# Reshaping a nanobody's interface with Peptidase M15

The starting design was a nanobody modelled against Peptidase M15 from Verrucomicrobia bacterium LW23, resting mainly on the target's loops. All structures and binding effects described here were computed rather than measured.

Target sequence: MSEHTFDARSESNLKTLLPAAQVKAREWLRRCLDAGINLKIICGTRTWEEQEALYEQGRSKPGKVVTNARAGYSYHNFGIAWDFVVFSSDFTVALWNSPDMARAGRIAEAMGLEWGGSWKGFVDTPHVQINTGLTLAQMRERHRKGERIL

Starting nanobody: QVQLQESGGGLVQAGGSLRLTCALSERDPFINTLGWFRQPPGKEREFVASLELSDGSTHYTDSVKGRFTISRDNAENTLYLQMNSLKTEDTAVYYCAAKYYYYYLRRAEYIYWGQGTQVTVSS

Predicted structure:
Amino acid sequence: MSEHTFDARSESNLKTLLPAAQVKAREWLRRCLDAGINLKIICGTRTWEEQEALYEQGRSKPGKVVTNARAGYSYHNFGIAWDFVVFSSDFTVALWNSPDMARAGRIAEAMGLEWGGSWKGFVDTPHVQINTGLTLAQMRERHRKGERIL
Amino acid sequence: QVQLQESGGGLVQAGGSLRLTCALSERDPFINTLGWFRQPPGKEREFVASLELSDGSTHYTDSVKGRFTISRDNAENTLYLQMNSLKTEDTAVYYCAAKYYYYYLRRAEYIYWGQGTQVTVSS
């Protein structure tokens, strides 16, 4: 039996990250919680198989389209990215538009992480990732060659 | 899995009142809106009212404004629709629904639905 350092939802997602990314995500989460931001990590790594299955929904499979990213076209496929959301104080409601979303994002940037809320073009306010200096194409190439991202 | 169960429907004279109740079996923090819909005989299901869980704001279709009130008991995880000054046009099967936010897509949809409760307004 292991003890969780954070809430169970955050812990389950943290465990999916590459080890070096998990270290950074845990420190970021600690700083956000210490700052009084009531948040949890709600998504971590999504495997290439999982991503492709999501992509096929509303295309080759029934349902609504849920992503435009096929396998290898999401930062979440590489173990370097996680999503978060701020919750109401009793944790019964996710507050996607809370100003604390940006506070958490700015804490990430202060640590040298990349926050999707600062992206030009497509803003992704829940998204945080390791600043790798790599494009997705470069990450796919490293994956193909069996090379590390981090 | 969230389950929704309506109750309180029935037969009522025009001008009367009914209170519909919807019990939610559990809380899901990614549900952002609770709503009531109705399906009149021979027609498509239509929006009646909604309640935003983040700030408590409410929205109503024009034909029910001033007569219907959506409300919630947070402690009991229960949604209500108070229907006053009922008209024969309000005859329908009423559905409770919950809107789930898909964070991958920045998109919200009603995906949880009750079985429906019949409301019949006689003249």

Numbering runs sequentially along each chain, not by an antibody scheme. In CDR1, F30 lay among the target's R9, I42, F87, A94 and W96, while P29 shared a backbone hydrogen bond with target A94. CDR2 leaned on target V93. CDR3 set Y101 and Y103 against target W96, and its R106 and E109 formed salt bridges with target D124 and K64, respectively. Each variant was built from, and compared with, the best design so far, called the current lead.

## The surface around target W96 and V93

The first variant combined D28R and Y103R. The nanobody's D28 had grazed target T92, and Y103 had rested on target W96. The predicted effect was strongly negative, and no reliable pose emerged. A charge beside the indole ring may have been costly, though either replacement could have been responsible.

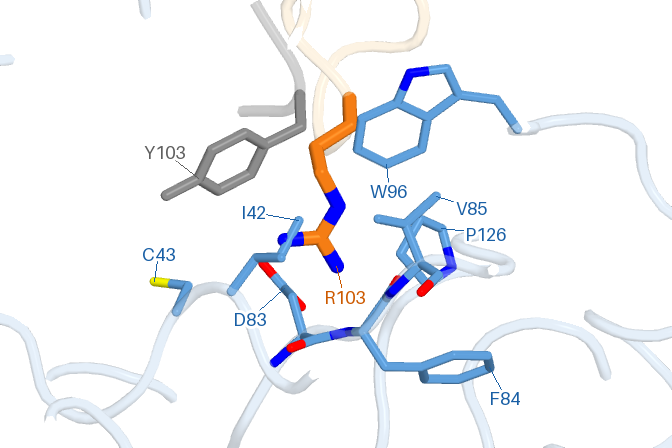
Y103R overlaid on the lead's pose near target I42, D83 and W96, with the old side chain gray, the new one orange and target residues blue. The close-ups each come from a single predicted structure, whose polar contacts are dashed; only those that persist from model to model count as bonds in the text.

Next came S54I and Y101R, replacing a serine that brushed target V93 and L95 and a tyrosine lying against target W96. The pair had a negative predicted effect. I54 packed more closely and R101 still reached W96, but the nanobody's R27 and L53 lost their contacts with target T92 and V93. Those losses may have outweighed the local gain.

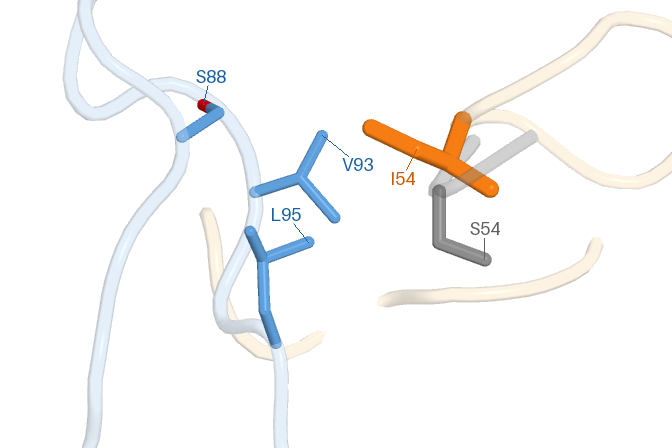
S54I beside target S88, V93 and L95.

## The F87 pocket and R46 of the target

F30Y, L53M, Y104F and R106K were tried together. F30 had occupied the largely hydrophobic pocket by target F87, L53 had touched target V93, Y104 had hydrogen-bonded to target R46, and R106 had paired with target D124. The predicted effect was sharply negative. The nanobody could not be placed with confidence, a reminder that conservative replacements can be disruptive in combination.

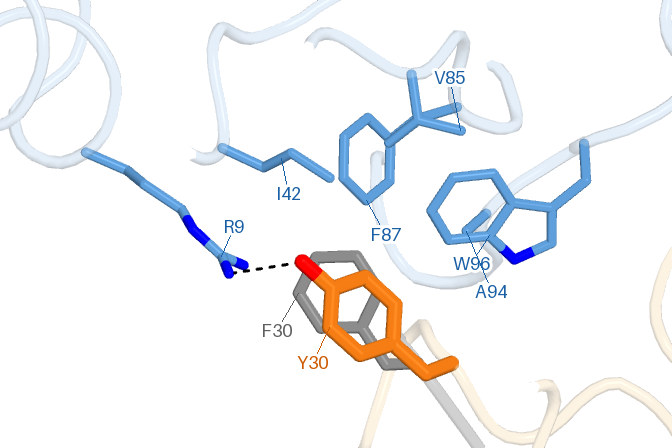
F30Y among target R9, I42, F87, A94 and W96.

Another variant joined F30Y and Y104F to L105I and E109L. Here the old leucine had contacted target V65 and V66, and the glutamate had paired with target K64. Again the prediction was strongly negative, with no dependable pose. Burying a hydroxyl in the pocket and removing the lysine's charge partner were both plausible costs.

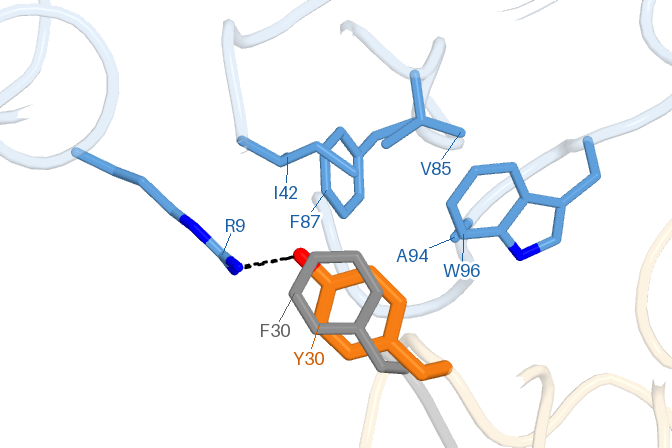
F30Y with target I42, V85, F87 and W96 around it.

F30W, S54Y, Y103W and Y104F altered the pocket residue, the serine near target V93, and the tyrosines on target W96 and R46. A large negative effect was predicted. The binding arrangement was uncertain, so crowding by the bigger rings remained only a possible explanation.

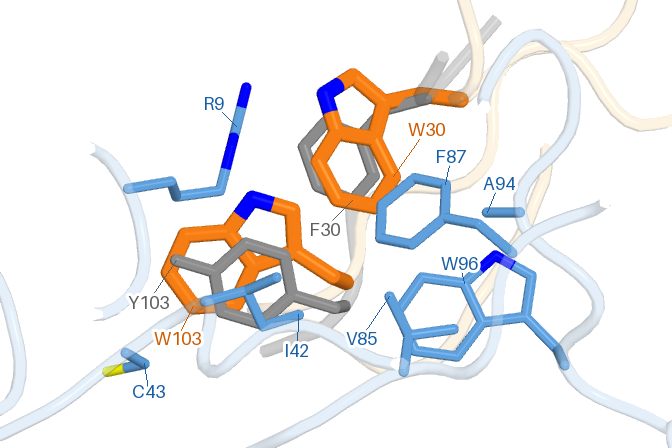
F30W and Y103W near target I42, F87 and W96.

## The rim at target T92 to L95

D28E and S54G changed residues with only glancing contacts, the former at target T92 and the latter at target V93 and L95. The predicted effect was strongly negative. E28 found no stable partner, G54 remained marginal, and the nanobody's P29 and F30 lost touch with target V93 and R9, respectively. These small changes did not readily explain so large an effect; loop shape may have mattered.

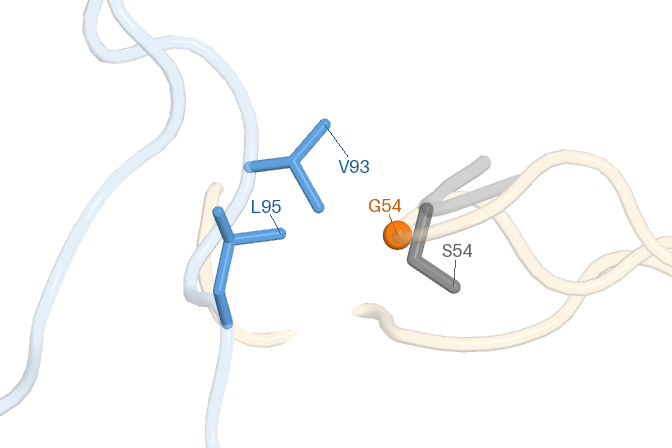
S54G next to target V93 and L95.

## CDR3 across target I42, V66 and T67

The next variant carried S54K, Y101E, Y104I and R106S. The original residues had skimmed the target's rim, packed against its W96, hydrogen-bonded to its R46 and paired with its D124, in that order. The predicted effect came out heavily negative, without a trustworthy pose. Redistributing charge while removing a salt bridge may have been too disruptive.

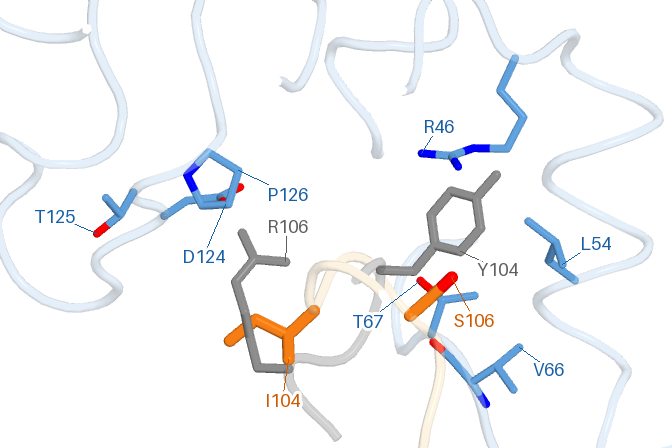
R106S and Y104I overlaid on the lead's pose near target R46, T67 and D124.

Y103V and Y104I replaced the tyrosine on target W96 and the one hydrogen-bonded to target R46. The predicted effect was positive, and this variant became the current lead. V103 contacted target I42 as well as W96, while I104 gave up the hydrogen bond but packed against target R46 and T67. The nanobody's R106 gained a salt bridge to target D83. Compact, branched side chains may have let CDR3 settle more snugly, although neither replacement was tested alone.

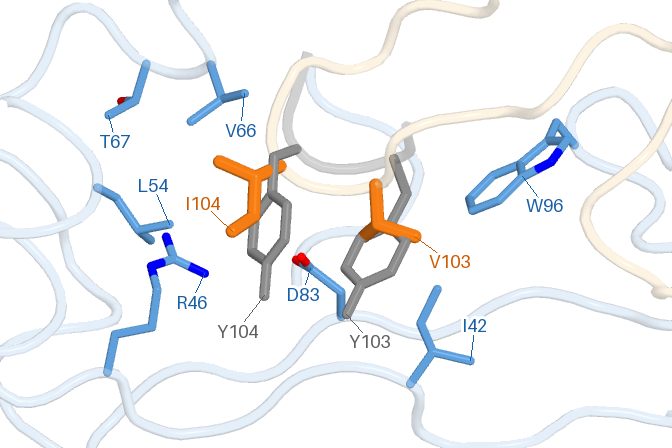
Y103V and Y104I among target I42, R46, T67 and W96.

On this new lead, F30L, V103G, I104S and L105R changed the pocket residue, both newly installed side chains, and a leucine now touching target V66 and T67. Their predicted effect was strongly negative. No convincing complex was modelled, plausibly because so much hydrophobic surface was removed at once.

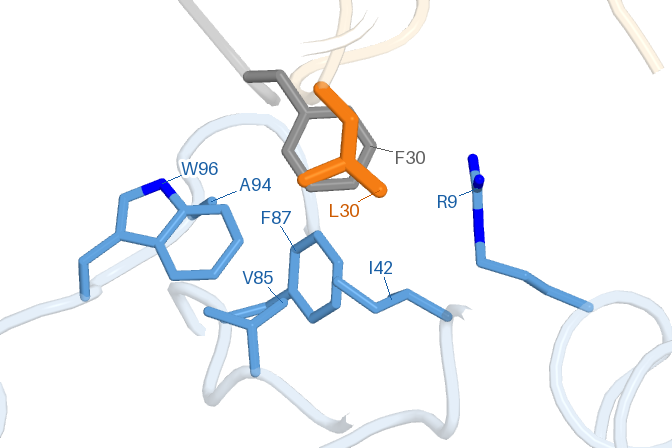
F30L amid target I42, F87, A94 and W96.

K99R, V103Y, I104Y and L105G followed. K99 had lacked a steady partner, while the nanobody's positions 103 to 105 had spanned target I42, W96, R46, V66 and T67. The effect was predicted to be very negative, and the pose was unresolved. Restoring both tyrosines may have undone the earlier gain, with glycine also loosening the loop.

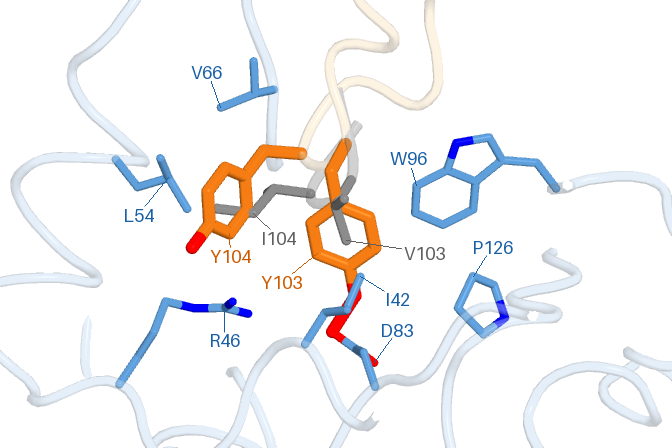
V103Y and I104Y near target I42, R46, D83 and W96.

## The target's K64 loop and the region around its D83

D28I, S54R, L105I and E109Y altered the light rim contacts, the leucine on target V66 and T67, and the glutamate paired with target K64. This set had a large negative predicted effect and gave no reliable placement. As with E109L, losing the salt bridge was one candidate cause among several.

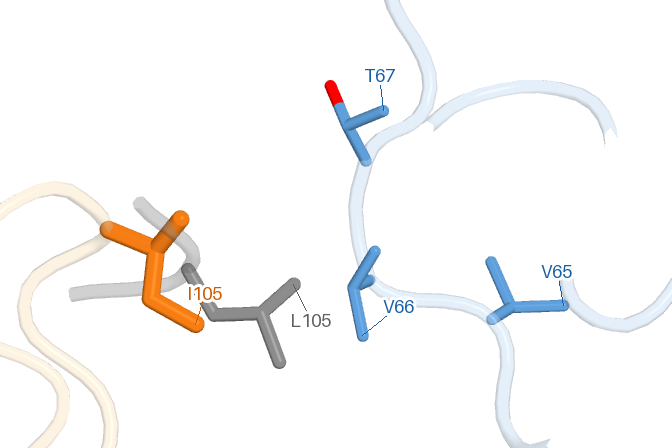
L105I overlaid on the lead's pose beside target V65, V66 and T67.

F30W, Y101G and V103N each replaced a residue touching target W96, and the accompanying I104V shortened the side chain on target R46 and T67. The prediction was deeply negative. No pose could be trusted, but disturbing the nonpolar cover around the target's tryptophan seemed a likely contributor.

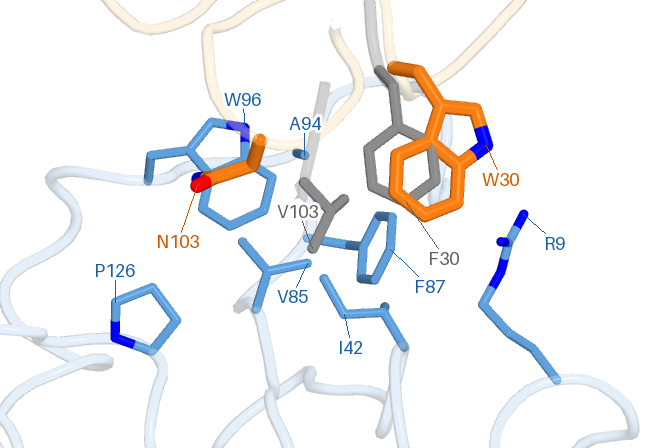
F30W and V103N overlaid on the lead's pose near target I42, F87 and W96.

S54N and Y101T revisited the serine near target V93 and L95 and the tyrosine on target W96. Here the predicted effect was negative. N54 stayed peripheral, T101 kept contact with W96, and the nanobody's N32 gained a hydrogen bond to the backbone of target A94. The contacts alone did not account for the decline, though threonine offers less packing surface than tyrosine.

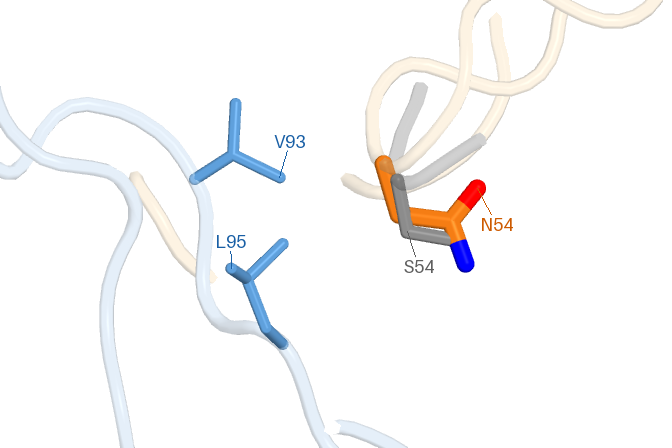
S54N alongside target V93 and L95.

R27L, N32I, L105V and R106H came next. R27 had rested on target T92, N32 had no consistent partner, L105 had touched target V66 and T67, and R106 had bridged to target D83 and D124 while contacting P126. The predicted effect was severely negative, leaving the pose in doubt. Histidine, shorter and mostly neutral, may have been a poor substitute for arginine near those aspartates.

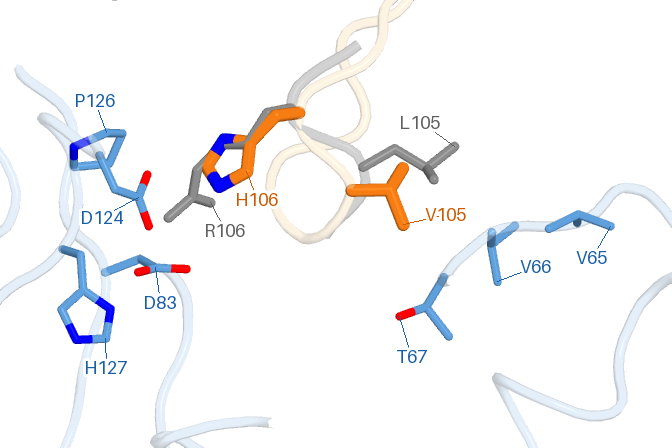
R106H and L105V overlaid on the lead's pose near target V66, T67, D83 and D124.

Another combination was P29A, V103Y, L105V and R107E. Besides its backbone bond, P29 had contacted target F87, T92 and V93. V103 had lain on target I42 and W96, L105 on target V66 and T67, and R107 had just reached target V65. A positive effect was predicted, so all four replacements passed into the current lead.

A29 kept the backbone bond but no longer touched target T92. Y103 packed against target I42, D83, W96 and P126 and hydrogen-bonded to D83. V105 retained the leucine's partners, and E107 formed a salt bridge with target K64. Elsewhere, R106 left target D83, gaining contact with target F122 and a hydrogen bond to the V123 backbone, while framework N74 hydrogen-bonded to target D90. F30 lost target F87, and I104 lost target R46.

Better charge matching and a satisfied tyrosine hydroxyl may both have helped, but no replacement was isolated. V103Y and L105V had each appeared in unfavorable variants, suggesting that the accompanying changes mattered.

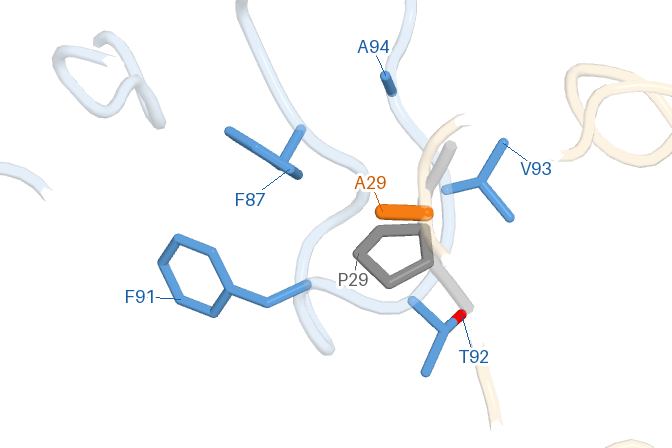
P29A beside target F87, T92, V93 and A94.

Y101Q and R106K then replaced the tyrosine on target W96 and the arginine engaging target F122 and V123. The predicted effect was strongly negative, and the nanobody shifted. Q101 still touched W96 and hydrogen-bonded to it through the backbone, while K106 moved to target V66. F30 regained target F87, and the nanobody's Y102 traded target K64 for packing and a hydrogen bond at I42. R27 and N74 lost target T92 and D90. Lysine preserved the charge but probably could not reproduce the packing and hydrogen bonding of arginine's flat guanidinium group.

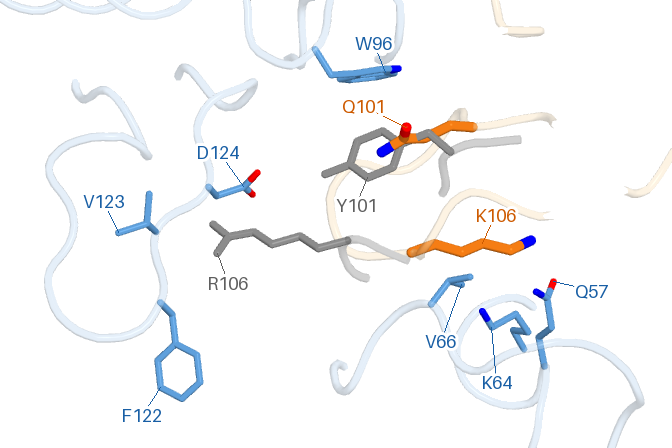
R106K and Y101Q with target V66, W96, F122 and V123.

## The interface as a whole

The best design overall differed from the start by P29A, Y104I, L105V and R107E, position 103 having returned to tyrosine. Relative to the start, the predicted effect was strongly positive, and the interface was modelled with confidence.

Final nanobody: QVQLQESGGGLVQAGGSLRLTCALSERDAFINTLGWFRQPPGKEREFVASLELSDGSTHYTDSVKGRFTISRDNAENTLYLQMNSLKTEDTAVYYCAAKYYYYIVREAEYIYWGQGTQVTVSS

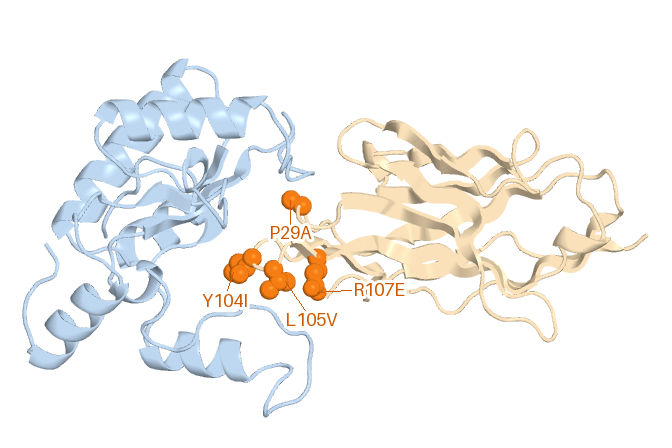
The final complex, with the target pale blue, the nanobody pale orange and side chains that differ from the start as orange spheres.

The predictions favor a nanobody that surrounds target W96 with aromatic rings: phenylalanine at 30, tyrosine at 101, and at 103 a tyrosine able to reach target D83, although valine also served there. They favor a backbone hydrogen bond from position 29 to target A94, and branched hydrophobic residues at 104 and 105 along target V66 and T67. Around that core, they prefer arginine at 106 and acidic residues at 107 and 109 facing target K64, with support from the nanobody's R27, L53, N74 and Y102.

They argue against stripping hydrophobic side chains from CDR3 or assuming that lightly contacting positions such as 28 and 54 are free to change. Every variant that replaced the nanobody's F30, Y101, R106 or E109 was also predicted to do worse. Because replacements always came in groups, these preferences are firmer for the combinations than for any single residue.